The target is an AlpA family transcriptional regulator from Gammaproteobacteria.

Target sequence: MTNTNLQTYLTRKEVLTRYGIGNTTLYRWMNDEDIQFPKSYSMGIRCARWKITELEEWEQQRKAAND

Starting nanobody, numbered sequentially along the chain: EVQLVESGGGLVQPGGSLRLSCAASGRTSSIRSMAWFRQAPGQEREFVAGILWSDGSTLYADSVRGRFTNSRDNSKNTLYLQMNSLRAEDTAVYYCAAGETTNLGGVSRPWLFFYWGQGTLVTVSS

Modelled complex:
């Protein structure tokens, strides 16, 4: 059983690096009903963050759809 | 929107060669990477070769390294796969995929490609 249960948030730059994409692509993914990329959480003025667990869940959904 | 059309598949004898083409049309300025995947009956889809559109960097599956060559023609938005020394195990439907990843390691991940062609059949048989 994994003992670490930390909620880790990624910055926009970290999300872009994770998938090798640019801002325009990320924006499109977030707004495309067929892609259903996770929405960001506001952590302040212009301070958007993404939960790593939601990103991992989305990745699993993509992998299942492509198999 | 991006459309991909594969061509060049067919029947070939072992040891023979084929050249596959994938023509991209539509909003092609969004393409950053392209790849070939293949699927034989009853098998999972398998990565074959992928290319970063910006600099032409290419990754090959170990099973095809030295026999297959990816190349591109930016003026025609077309990806080519030259397949030499073909074997019976290369028999499959070959799919072209296009996506926006700029990571060479990412070109082998089919779930990062959102645009797919309909496939072209390659049969290697005596």
């Amino acid at each position: 059983m994994t003992n670490t249960n930390l909620q880790t948030y990624l910055t926009r730059k970290e999300v872009l690096t994770r998938y090798g994409i640019g801002n325009t692509t990320l924006y499109r993914w977030m707004n495309d009903e067929d892609i259903q990329f996770p929405k960001s959480y506001s952590m302040g003025i212009r301070c958007a963050r993404w939960k790593i667990t939601e990103l991992e869940e989305w990745e699993q959904q993509r992998k299942a759809a492509n198999d | 929107e991006v459309q991909l059309v594969e061509s060049g598949g067919g029947l070939v004898q072992p040891g023979g060669s084929l050249r596959l083409s994938c023509a991209a049309s539509g909003r092609t300025s969004s393409i950053r990477s392209m790849a070939w995947f293949r699927q034989a009956p009853g098998q999972e889809r398998e990565f074959v070769a992928g290319i970063l559109w910006s600099d032409g960097s290419t990754l090959y599956a170990d099973s095809v390294r030295g026999r297959f060559t990816n190349s591109r023609d930016n003026s025609k938005n077309t990806l080519y796969l030259q397949m030499n020394s073909l074997r019976a195990e290369d028999t499959a439907v070959y799919y072209c995929a296009a996506g926006e990843t700029t990571n060479l390691g990412g070109v082998s991940r089919p779930w990062l490609f959102f645009y797919w062609g309909q496939g072209t059949l390659v049969t290697v048989s005596s």

All structures and outcomes here come from computation, not from experiment.

What is the net effect on binding when the starting nanobody, our first baseline, takes Y115D in CDR3? Essentially none is predicted. Neither the aromatic ring nor the acid gives a reliably placed complex, so there are no contacts to compare, and Y115 stays.

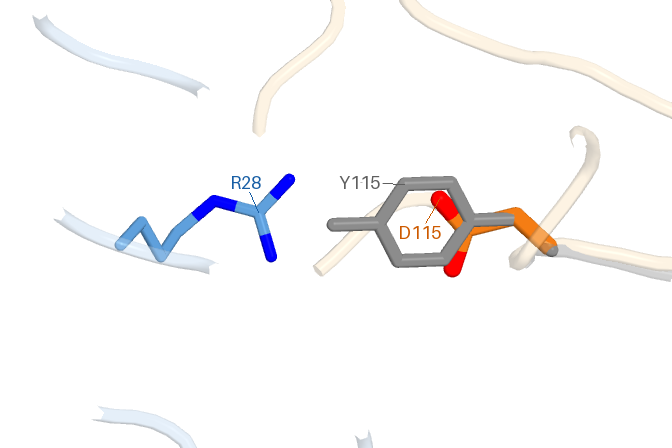
Y115D and target R28, with the old side chain gray, the new one orange and the target's residue blue. Only one of the repeated predictions is pictured each time, with dashes for its possible hydrogen bonds; some don't hold up in repeat predictions, and the text doesn't count them.

In which direction does T102K+F114Y, both in CDR3, shift affinity? Downward, by prediction. The pair adds a positive charge and a ring hydroxyl, but the binder's position remains uncertain, so contacts cannot explain the loss. The baseline stands.

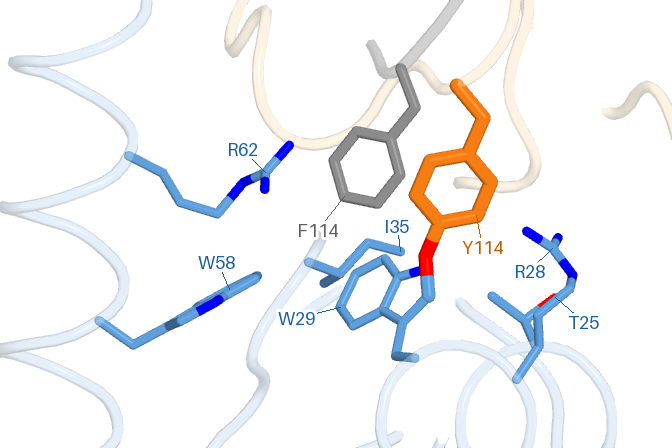
F114Y with target T25, R28, W29, I35, W58 and R62.

Following S30R+P110S, how does the binder compare with the baseline? It is predicted to bind better, and it becomes the new baseline. A defined complex now emerges: R30 in CDR1 lies against target R28 despite their like charges, while S110 in CDR3 only grazes target N66. Removing proline may free the loop to fit, but neither mutation can be credited alone.

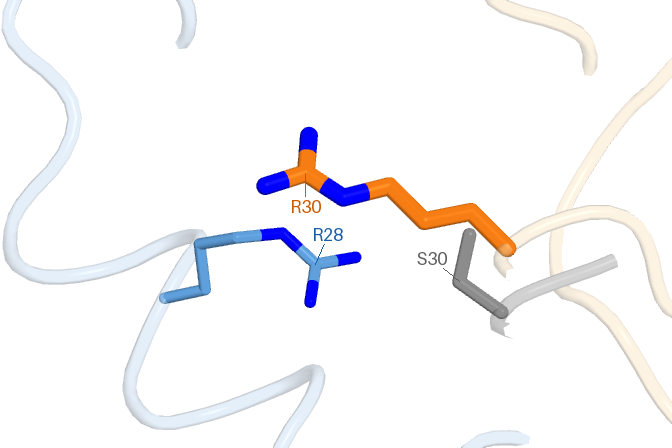
S30R with target R28.

Would T102K+F114M count as affinity maturation? Yes, predicted affinity rises, and both mutations are carried forward. K102 keeps the backbone-to-backbone hydrogen bond with target G20 and trades threonine's additional bond there for packing on target I21. M114 meets the same target residues as phenylalanine did, W29, I35, W58 and R62, and its flexibility may suit this largely hydrophobic pocket. Elsewhere, binder R109 loses a hydrogen bond to the backbone of target R18, and binder E44 approaches the like-charged target D67.

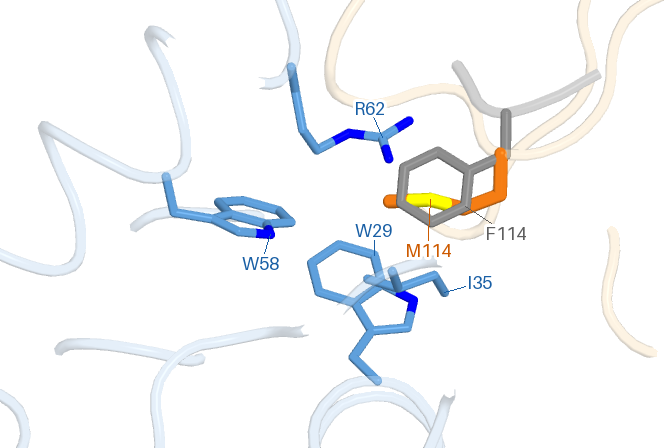
F114M with target W29, I35, W58 and R62.

Does M114Y make the binder hold the target more tightly or more loosely? Far more loosely, in the model. Methionine's packing against target W29, I35, W58 and R62 gives way to a complex with no dependable arrangement. Since phenylalanine can occupy this pocket, the likely trouble is tyrosine's hydroxyl, which adds length and polarity. M114 stays.

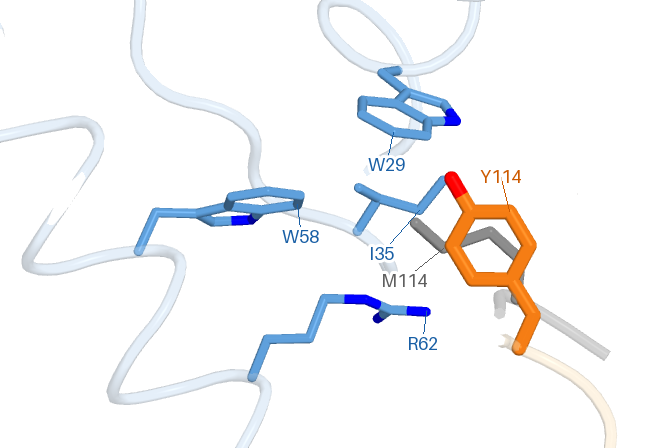
M114Y with target W29, I35, W58 and R62.

What is the net effect of W111V+M114F in CDR3? A predicted loss in binding, so the baseline holds. W111 spreads over target Y19, W58, E59, R62 and K63, and its backbone hydrogen-bonds to R62. The smaller valine gives up Y19, W58 and that bond, while F114 retains methionine's partners. Hydrogen bonds also vanish from binder E100, N103 and F113 to target W29, T17 and R62, respectively. Lost tryptophan surface is a plausible cause, though it is not isolated.

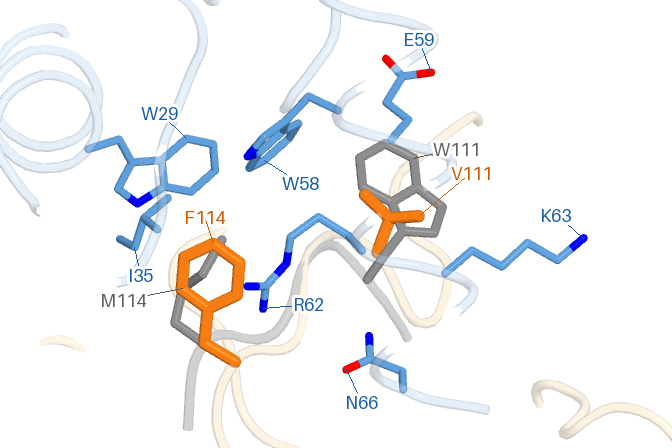
W111V+M114F with target W29, I35, W58, E59, R62, K63 and N66.

Which way does K102T+S110E move affinity? Predicted affinity drops, and neither mutation is kept. T102 regains its extra hydrogen bond to target G20 but surrenders the packing on target I21. E110 preserves the backbone hydrogen bond that serine makes to target N66 in this baseline, yet brings a negative charge near target D67. Lost packing, repulsion or both could be responsible, even though binder E44 no longer sits near D67.

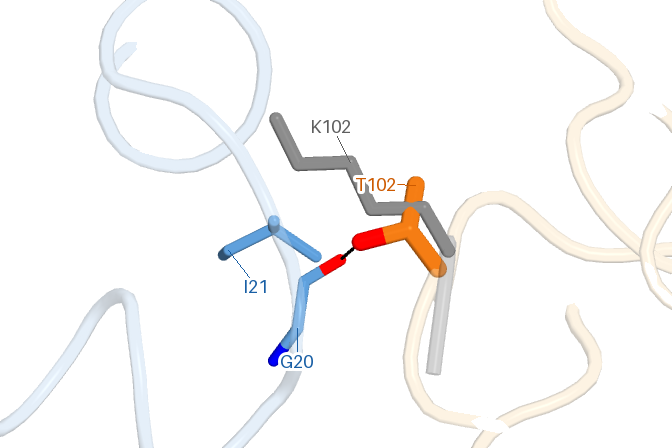
K102T with target G20 and I21.

Is E100N+M114F an affinity-maturing change? No, it severely erodes predicted affinity and is set aside. In the baseline, E100 of CDR3 rests on target T25, forms a salt bridge with target R28 and hydrogen-bonds to target W29. The new design has no trustworthy placement. Other designs with F114 still dock, so suspicion falls on the shorter, neutral asparagine, which cannot form a salt bridge.

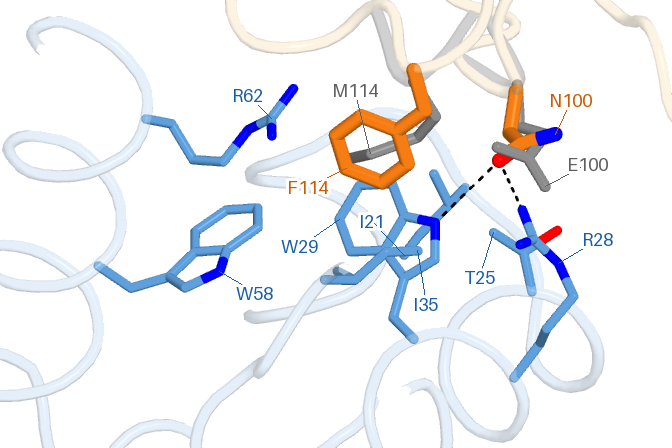
E100N+M114F with target I21, T25, R28, W29, I35, W58 and R62.

Does the E100Y design bind more tightly or more loosely than the baseline? Much more loosely, by prediction, with no clear binding position left. Tyrosine can pack and form hydrogen bonds, but it is bulky and uncharged. This single mutation suggests that the site formed by target T25, R28 and W29 needs glutamate's charge, its shape or both. E100 remains.

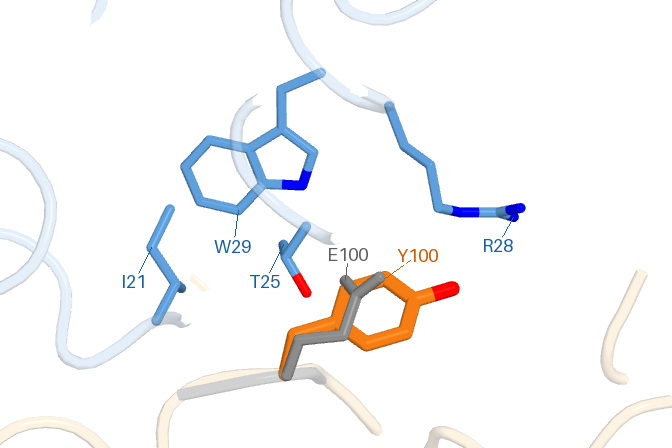
E100Y with target I21, T25, R28 and W29.

What does S110L+W111L do to binding overall? It brings a large predicted loss and is discarded. The baseline has S110 bonded through its backbone to target N66 and W111 spanning target Y19 and the helix bearing W58 to K63, whereas this design cannot be placed with confidence. Leucine is hydrophobic but may be a poor substitute for a broad, flat ring; added bulk at 110 could also contribute.

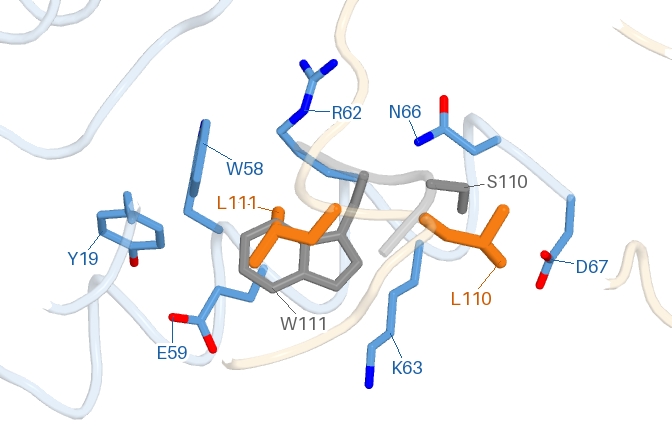
S110L+W111L with target Y19, W58, E59, R62, K63, N66 and D67.

Does T101L in CDR3 send affinity up or down? Down, in the model, so T101 stays. Threonine hydrogen-bonds to the backbone of target Y19, while leucine merely brushes target Y19, G20 and I21. Binder N103 also loses its bond to target T17, and binder W111 and M114 both lose contact with target W58. A small polar residue here seems to help seat the whole loop.

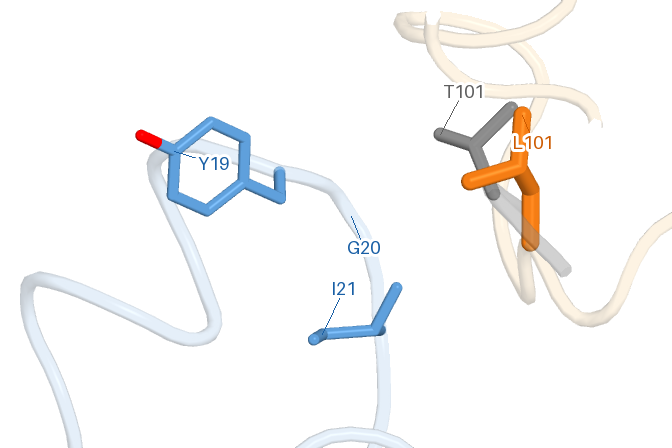
T101L with target Y19, G20 and I21.

After E100L+M114G, how does the binder compare with the baseline? It is predicted to bind far worse, with no well-defined complex, and is dropped. Leucine cannot reproduce glutamate's polar bonds to target R28 and W29, and glycine has no side chain to offer methionine's pocket. Either change could account for the result.

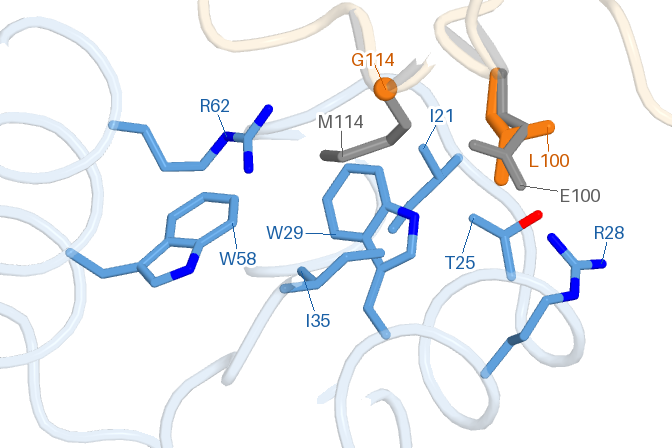
E100L+M114G laid onto the earlier design's pose, with target I21, T25, R28, W29, I35, W58 and R62.

Would T101L+R109I, both in CDR3, mature affinity? No, computed affinity falls steeply, and the baseline is unchanged. T101 bonds to the backbone of target Y19 and R109 only skims target R18, but with both replaced the binder's placement becomes uncertain. The loss exceeds that from T101L alone, suggesting a role for R109 that its slight contact does not explain.

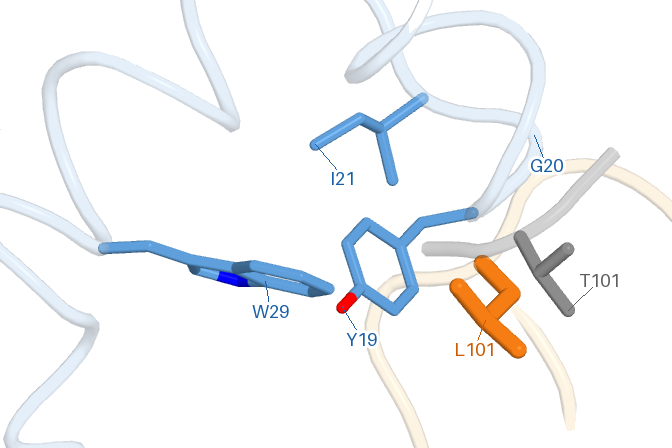
T101L with target Y19, G20, I21 and W29.

Is binding tighter or looser with R109W+W111E? It is expected to be far looser, and neither mutation is kept. No reliable complex remains. Glutamate replaces the extensively packed ring at 111 with a negative charge where target E59 would be a neighbour, which is probably unfavorable. A tryptophan at 109, previously in only light contact with target R18, does not rescue the design.

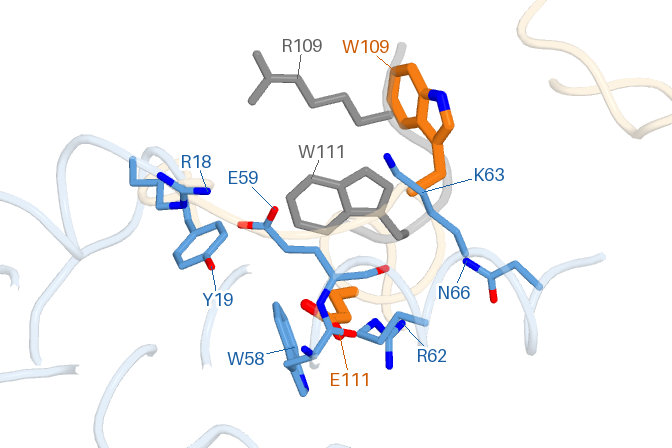
R109W+W111E laid onto the earlier design's pose, with target R18, Y19, W58, E59, R62, K63 and N66.

What is the net effect of G106L in CDR3? A predicted gain in binding, making this the new baseline. Glycine has no lasting contact with the target, whereas leucine settles against target Y19. Covering that aromatic surface with a hydrophobic side chain appears to outweigh the lost hydrogen bonds from binder N103 to target T17 and from binder S110 to target N66.

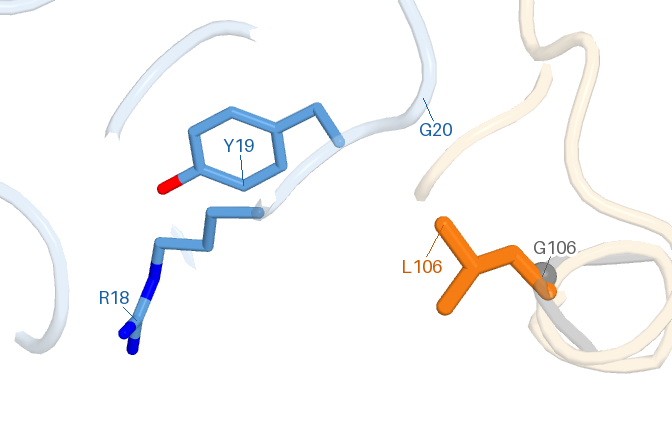
G106L with target R18, Y19 and G20.

In which direction does L106I+M114F shift affinity? Downward, by prediction, so L106 and M114 stay. I106 still meets target Y19, and F114 occupies methionine's pocket. Binder E100 switches its hydrogen bond from target W29 to T25, and binder R45 and S110 gain bonds to target N66. These contacts do not readily explain the loss; the stiffer side chains may simply fit less well.

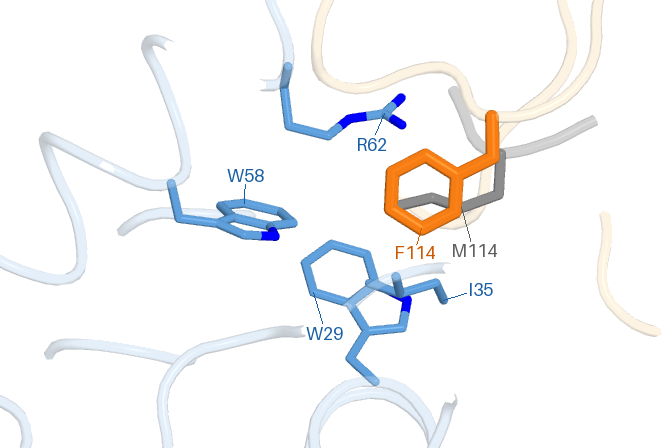
M114F with target W29, I35, W58 and R62.

Following S110N, how does the binder compare with the baseline? It is predicted to bind comparably, and S110 is retained. A glancing contact with target N66 becomes a hydrogen bond from the binder's backbone, which apparently adds little.

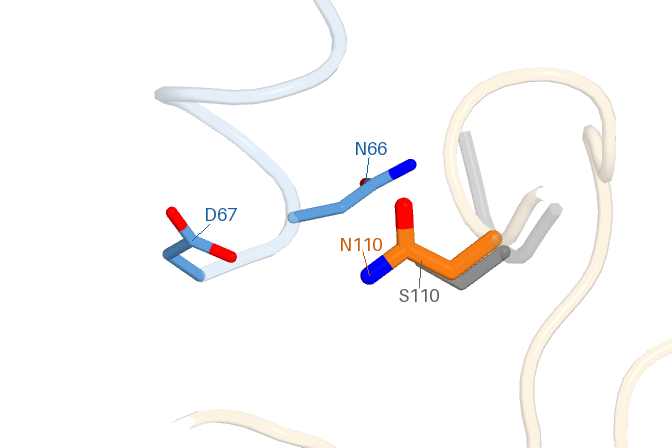
S110N with target N66 and D67.

The best design overall is S30R+T102K+G106L+P110S+F114M. It is predicted to bind far better than the starting nanobody, with moderate confidence in its modelled interface.

Final sequence: EVQLVESGGGLVQPGGSLRLSCAASGRTSRIRSMAWFRQAPGQEREFVAGILWSDGSTLYADSVRGRFTNSRDNSKNTLYLQMNSLRAEDTAVYYCAAGETKNLGLVSRSWLFMYWGQGTLVTVSS

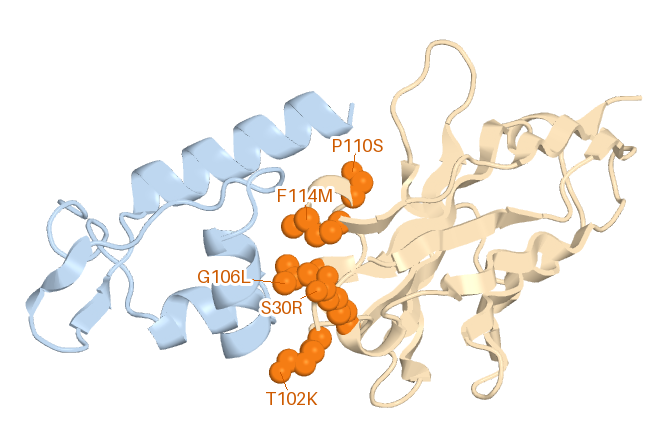
The final complex, with the target pale blue, the binder pale orange and side chains that differ from the start as orange spheres.

What, then, does this target want from a binder? The predictions favor an interface carried by CDR3. Its polar part needs glutamate at 100 for target R28 and W29, a small hydrogen-bonding threonine at 101 for the backbone of target Y19, and backbone pairing between position 102 and target G20. Its hydrophobic part needs leucine at 106 on target Y19, a broad tryptophan at 111 across target Y19, E59, R62 and K63, and preferably methionine at 114 among target W29, I35, W58 and R62. Binder L112 adds packing on target Y19 and W29, and the backbones of W111 and F113 bond to target R62. Binder R30, K102, S110 and M114 arrive in pairs, so their separate shares of the gain are unknown.

The predictions disfavor tyrosine at 100 or 114 and leucine at 101. On the less direct evidence of paired mutations, they also argue against other neutral residues at 100, smaller side chains at 111, hydrophobic replacements for R109 and an acid at 110 near target D67.